Designing a nanobody against a Bacilli integrase

The target is an integrase from Bacilli, possibly a single domain of it: MRIQMRLSKEARVVLEELKLEYLKKGEDKTSGVIVDEIFKHFSSNFQKVDWKSVQSAPKFNEILADYTSVNPTTLNLSNSTISTMSYIRDHFNYILDMKRTVYRSFVIRLVLKAYKLEKEGTDIYL

The starting nanobody, numbered sequentially rather than by an antibody scheme, is: DVQLQASGGGSVQAGGSLRLSCVASQNLSSTTVVGWYRQVPGSQRERVALINNETIFYAGSVEGRFTISRDNAKNSIYLQMNNLKPEDSAVYYCRAVAKKSYWGQGTQVTVSS

All structures and binding outcomes here are computed predictions, and none comes from an experiment.

What happens when the binder takes T31S in CDR1 and N53L in CDR2? The design is predicted to bind worse than the starting nanobody, which remains the reference, meaning the best design so far. T31 rests against target S44 and makes a backbone hydrogen bond to target N45, while N53 bonds to the backbone of target K40. Serine lacks threonine's methyl and leucine's side chain cannot hydrogen bond. Either loss could matter, but the variant cannot be placed reliably on the target.

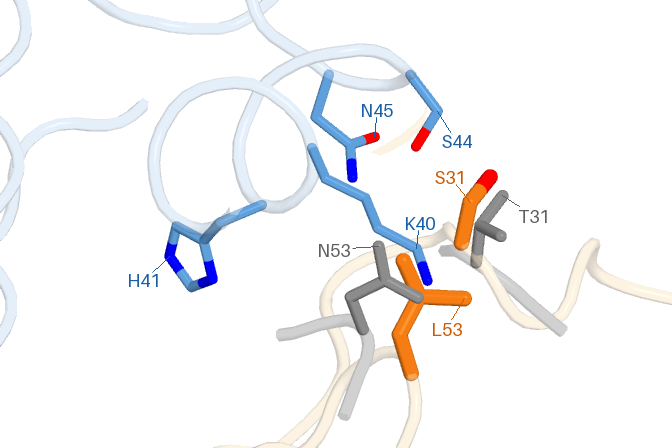
T31S and N53L overlaid on the earlier pose near target K40, H41, S44 and N45, with old side chains gray, new ones orange and target residues blue. Dashes in these pictures mark polar contacts in a single prediction; the discussion ignores those that don't recur across predictions.

How does V33I in CDR1 fare? It is predicted to be beneficial, and this design becomes the reference. Isoleucine touches target N45 and Y125 just as valine does, and binder T31 gains a backbone hydrogen bond to target K48. The extra carbon probably fills the space beside the tyrosine ring more snugly.

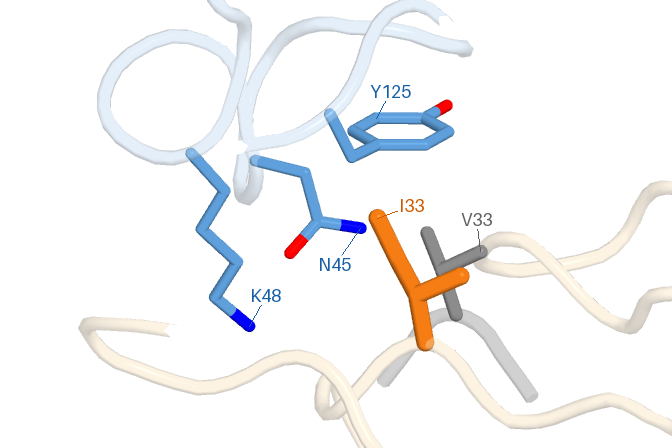
V33I with target N45, K48 and Y125.

What does F57L in CDR2 do? The edit is predicted to be neutral and is not kept. Phenylalanine lies against target H41, E118 and K119, whereas leucine reaches only E118. The ring's wider reach seems to bring little net benefit in this setting.

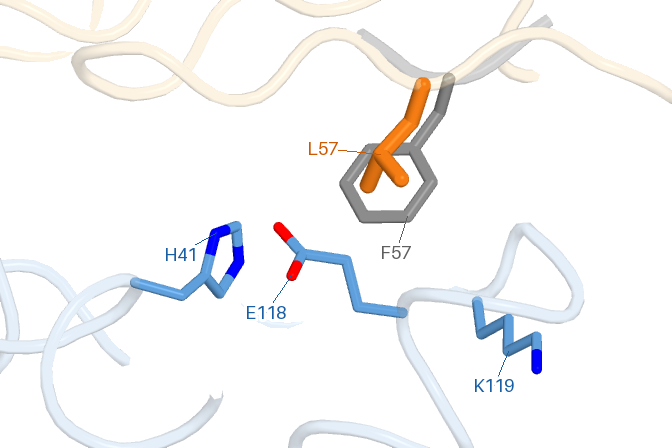
F57L with target H41, E118 and K119.

What if CDR1 takes T31V and I33S together? Predicted binding is much weaker, so the reference stands. T31 meets target S44, N45 and K48, and I33 sits against target N45 and Y125. The new contacts are uncertain. A small polar serine plausibly leaves the tyrosine poorly covered, though the loss of the hydroxyl at binder position 31 may contribute.

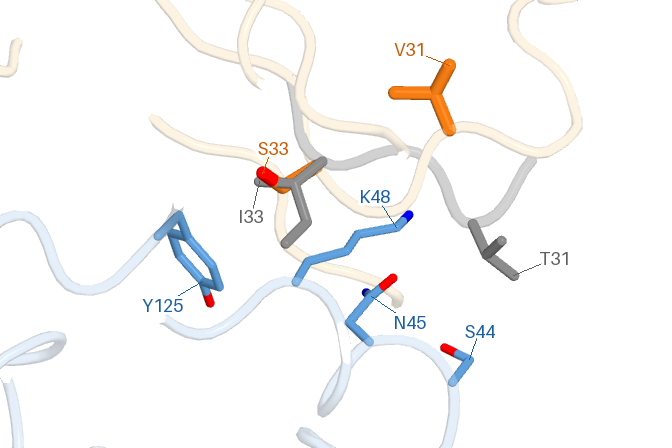
T31V and I33S overlaid on the earlier pose, with target S44, N45, K48 and Y125.

How does binding respond to R95M in CDR3? The edit is expected to hurt badly and is dropped. R95 forms a salt bridge with target D123, and the methionine variant has no dependable modelled position. Methionine is long and flexible but uncharged, which suggests that arginine's charged tip is what counts here.

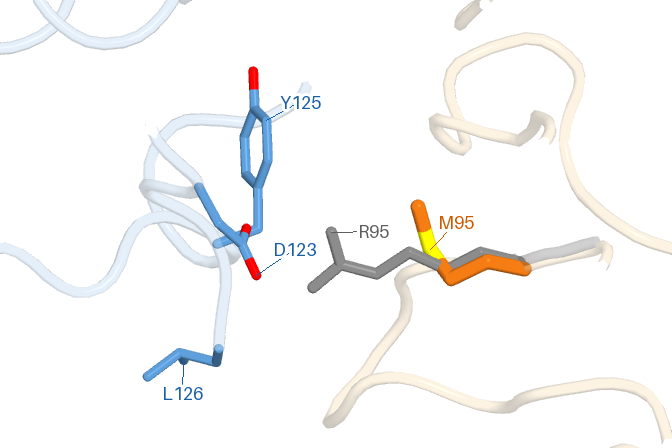
R95M overlaid on the earlier pose, with target D123, Y125 and L126.

What about V97K, also in CDR3? This design is predicted to bind far worse, and valine stays. V97 nestles against target K48 and Y125. Where the lysine would settle is unclear, but a long, positive side chain beside the target's own lysine could cause both repulsion and crowding.

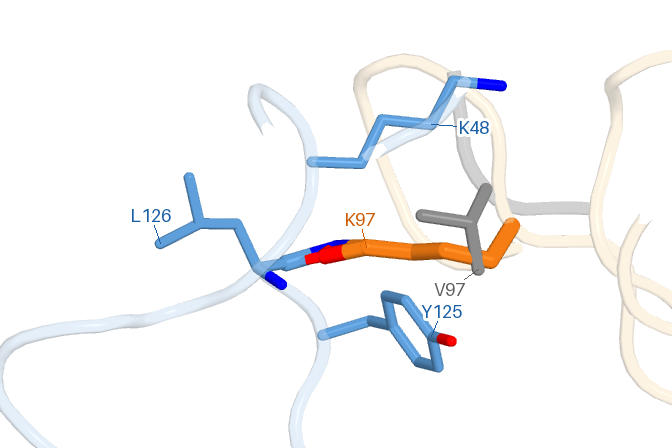
V97K with target K48, Y125 and L126.

What comes of I33L in CDR1? It is predicted to be strongly deleterious, so the reference keeps isoleucine. I33 contacts target N45 and Y125, while no trustworthy arrangement emerges with leucine. The two are equal in size and similarly hydrophobic, so the site probably prefers a side chain that branches next to the backbone, as isoleucine and valine do.

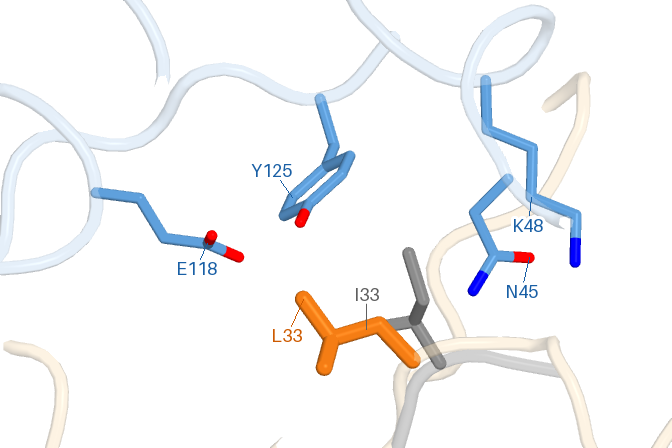
I33L overlaid on the earlier pose, with target N45, K48, E118 and Y125.

How does T55D in CDR2 compare with the reference? Predicted binding is weaker, and the edit is left behind. T55 leans on target H41 and hydrogen bonds to it. Aspartate's contacts cannot be assigned, but it lacks the methyl and hydroxyl and brings a charge that may be costly to shield from water.

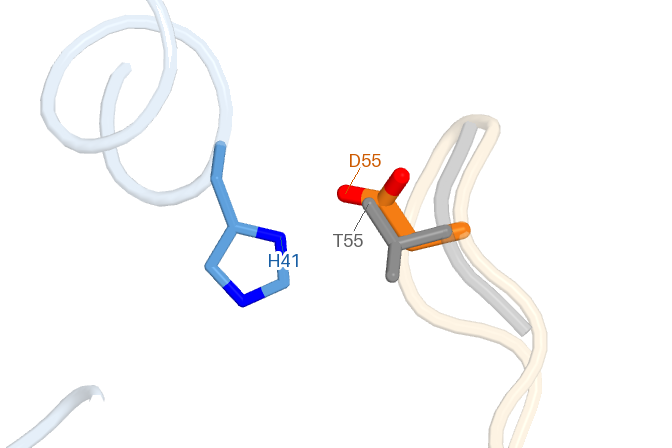
T55D with target H41.

What is the effect of E54F, next door in CDR2? It is predicted to diminish binding sharply, so glutamate remains. E54 makes a salt bridge with target K40, which a neutral ring cannot reproduce. The lost charge or the added bulk may be responsible, though the variant's placement is too uncertain to say which.

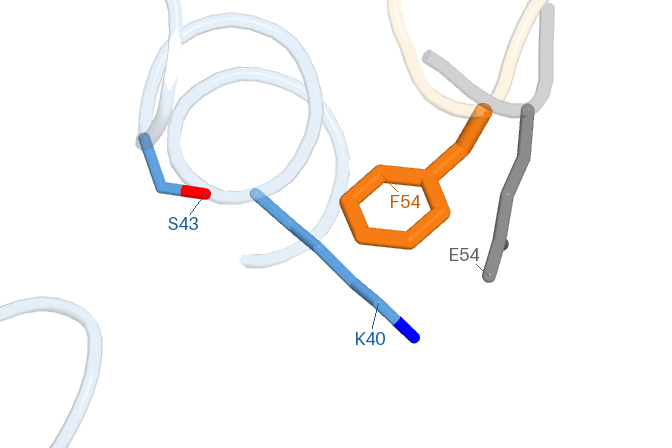
E54F with target K40 and S43.

What happens with T31D in CDR1 and N52I in CDR2? The pair is predicted to boost binding, and both edits join V33I in the reference. N52 touches target H41 and hydrogen bonds to target H41, N45, E118 and Y125, whereas I52 makes nonpolar contact with H41 and Y125. D31 keeps the backbone bond to target K48 but lets go of S44 and N45.

Elsewhere, binder I33 now reaches target K48, binder N53 bonds to target S44, and binder R95 bonds to the backbone of target Y125, while binder T55 loses its hold on target H41. A hydrophobic side chain against the histidine and tyrosine rings may seat the nanobody better, but this design alone cannot divide the credit between the edits.

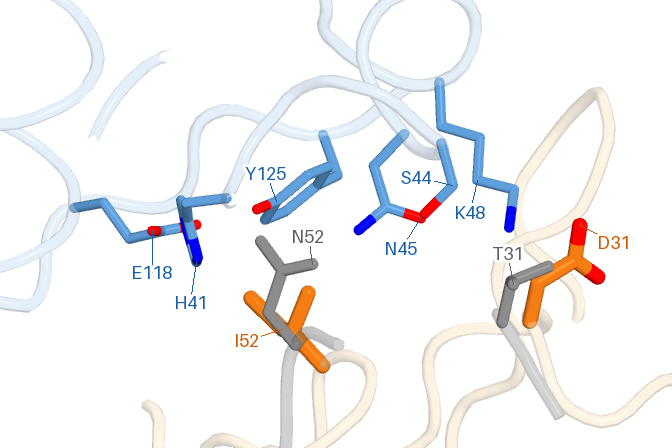
T31D and N52I with target H41, S44, N45, K48, E118 and Y125.

How do L50V in CDR2 and S101E in CDR3 fare together? They are expected to hurt greatly, and neither is kept. L50 lies against target Y125, and S101 bonds to the backbone of target L126 through both its backbone and its side chain. The variant's contacts are unresolved. Valine may fall short of the tyrosine, or glutamate may be repelled by the carboxylate at L126, where the modelled target chain ends.

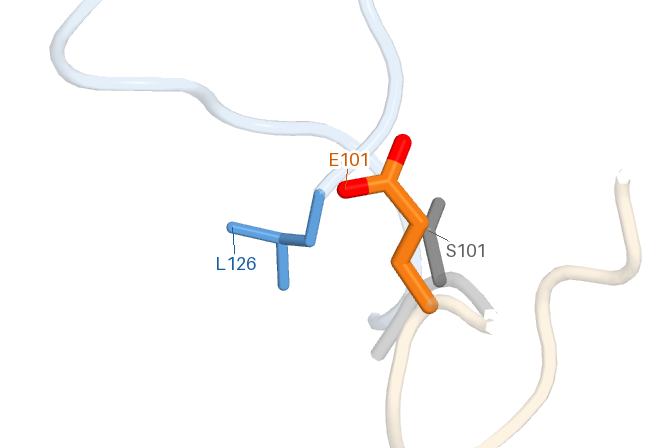
S101E overlaid on the earlier pose, with target L126.

What if I52F is combined with S101A? Predicted binding is far weaker, leaving the reference unchanged. I52 fits against target H41 and Y125, and the hydroxyl of S101 bonds to the backbone of target L126. Phenylalanine may be too bulky and alanine has no hydroxyl, but without a reliable model of the complex neither can be singled out.

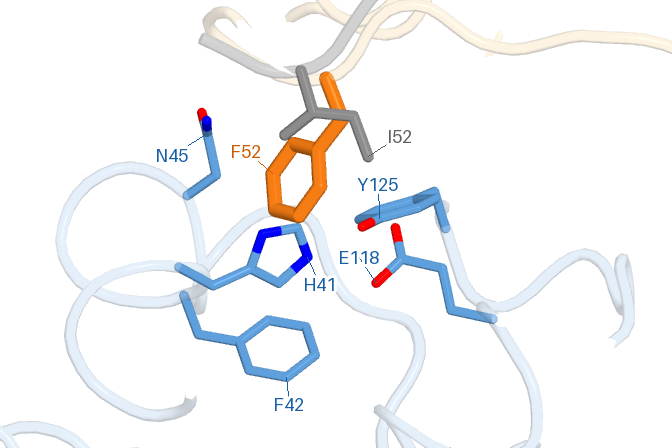
I52F with target H41, F42, N45, E118 and Y125.

What does F57L do now that the binder carries D31 and I52? This time it is predicted to be beneficial, and it enters the reference. Phenylalanine touches target H41 and E118, and leucine only E118, so the contacts do not explain the gain. Since the same edit was neutral earlier, its value appears to depend on the rest of the binder, perhaps on nearby I52.

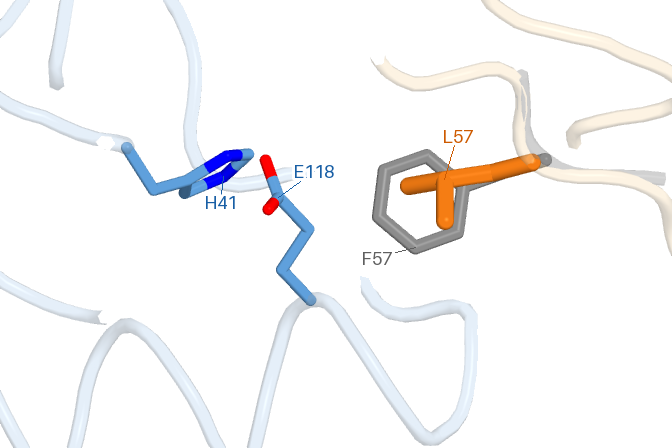
F57L with target H41 and E118.

What follows from I33V and L57F, which restore the starting residues? The design is predicted to bind much worse, so I33 and L57 stay. In the reference, I33 contacts target N45, K48 and Y125, and L57 contacts target E118. The variant has no clear binding geometry. The outcome agrees with the earlier gains at these positions, although each reversal's share is unknown.

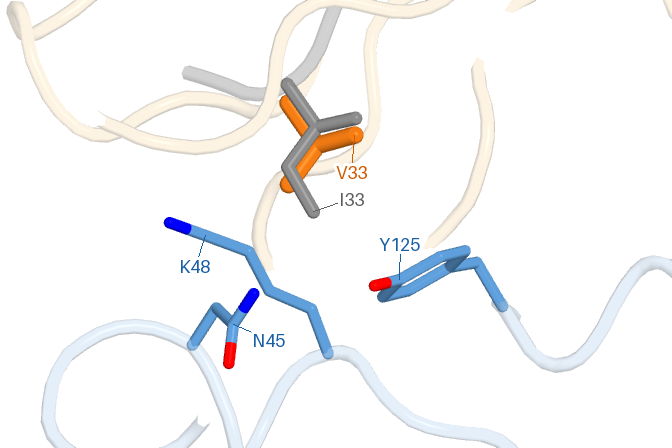
I33V with target N45, K48 and Y125.

How does CDR3 take to R95F with S101T? The combination is predicted to be highly deleterious and is set aside. R95 pairs with target D123 and bonds to the backbone of target Y125 and L126, and S101 also bonds to the L126 backbone. The new contacts are in doubt, but phenylalanine can supply none of arginine's polar interactions, echoing R95M. Threonine keeps a hydroxyl, and its own effect cannot be separated.

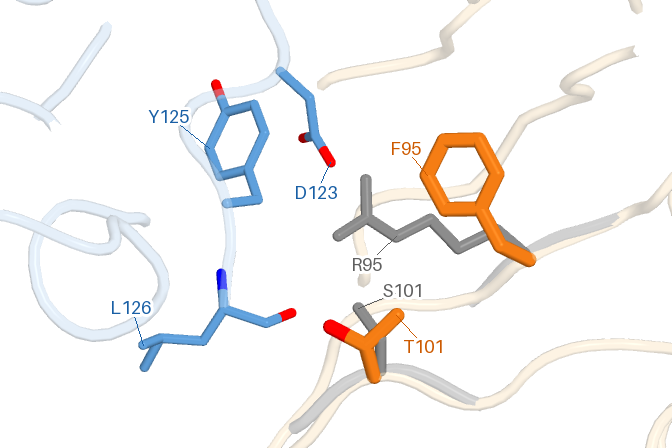
R95F and S101T overlaid on the earlier pose, with target D123, Y125 and L126.

What does I52N, a return to asparagine, do by itself? It is predicted to diminish binding greatly, and isoleucine is retained. Asparagine still touches target H41 and hydrogen bonds to target H41, N45 and Y125, and binder T55 gains a bond to H41. What disappears is the nonpolar contact with Y125. This single edit shows that I52 matters to the prediction, probably because buried hydrogen bonds do little more than replace those already made with water.

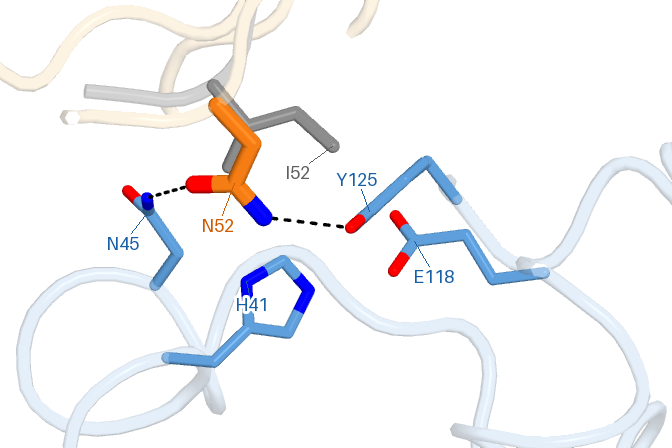
I52N with target H41, N45, E118 and Y125.

What about a smaller side chain, with I52S? Predicted binding is much weaker, and the reference holds. Serine trades isoleucine's contacts with target H41 and Y125 for a hydrogen bond to target N45. Binder D31 gains a salt bridge with target K48 and binder T55 a bond to target H41, while binder R95 loses its bond to the backbone of target L126. The polar gains apparently cannot make up for what is lost.

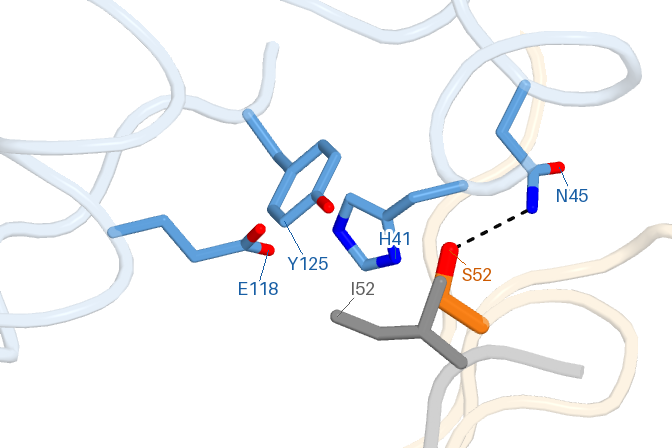
I52S with target H41, N45, E118 and Y125.

What about a larger one, with I52Y? This design is predicted to bind far worse and is not adopted. Tyrosine touches target H41 and hydrogen bonds to target H41, E118 and Y125, and binder D31 gains a backbone bond to target N45. Like asparagine and serine, it lacks isoleucine's close fit against Y125, suggesting that compact hydrophobic shape counts for more here than hydrogen bonding.

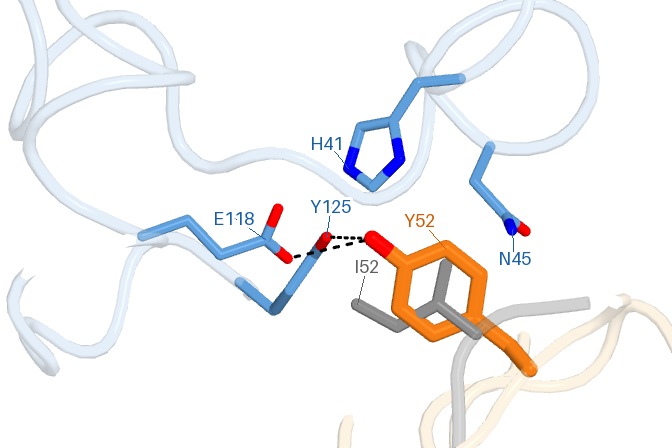
I52Y with target H41, N45, E118 and Y125.

The best design overall carries T31D, V33I, N52I and F57L: DVQLQASGGGSVQAGGSLRLSCVASQNLSSDTIVGWYRQVPGSQRERVALIINETILYAGSVEGRFTISRDNAKNSIYLQMNNLKPEDSAVYYCRAVAKKSYWGQGTQVTVSS

It is predicted to bind far better than the starting nanobody, with moderate confidence in the modelled interface.

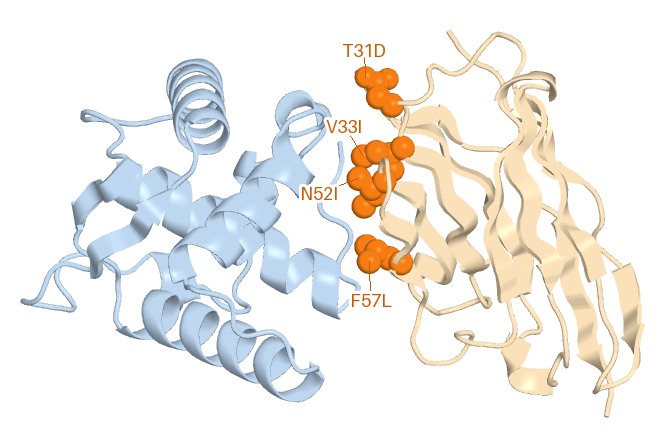
The whole final complex, with the target pale blue, the binder pale orange and the side chains that differ from the start as orange spheres.

What, then, does this target want from a binder? The predictions favor aliphatic side chains around target Y125, supplied by binder I33, L50, I52 and V97. The evidence is clearest for isoleucine at 33 and 52, which also reach target N45 and K48, and target H41, respectively. With D31 and I52 present, leucine is preferred to phenylalanine at binder position 57, beside target E118. The separate value of D31 is unknown.

Around that patch, the predictions favor arginine at binder position 95, to pair with target D123 and hold the backbone of Y125 and L126. They also favor keeping binder T55 against target H41, and keeping binder E54, although its salt bridge is absent from the final model. Binder R47, N53 and S101 hydrogen bond to target E118, S44 and L126, respectively, but none is tested alone.

The changes to avoid in the binder, as modelled, are removing the charge at 95, placing lysine at 97, aspartate at 55 or phenylalanine at 54, altering the branching at 33, and putting a polar or aromatic residue at 52, even one that adds hydrogen bonds.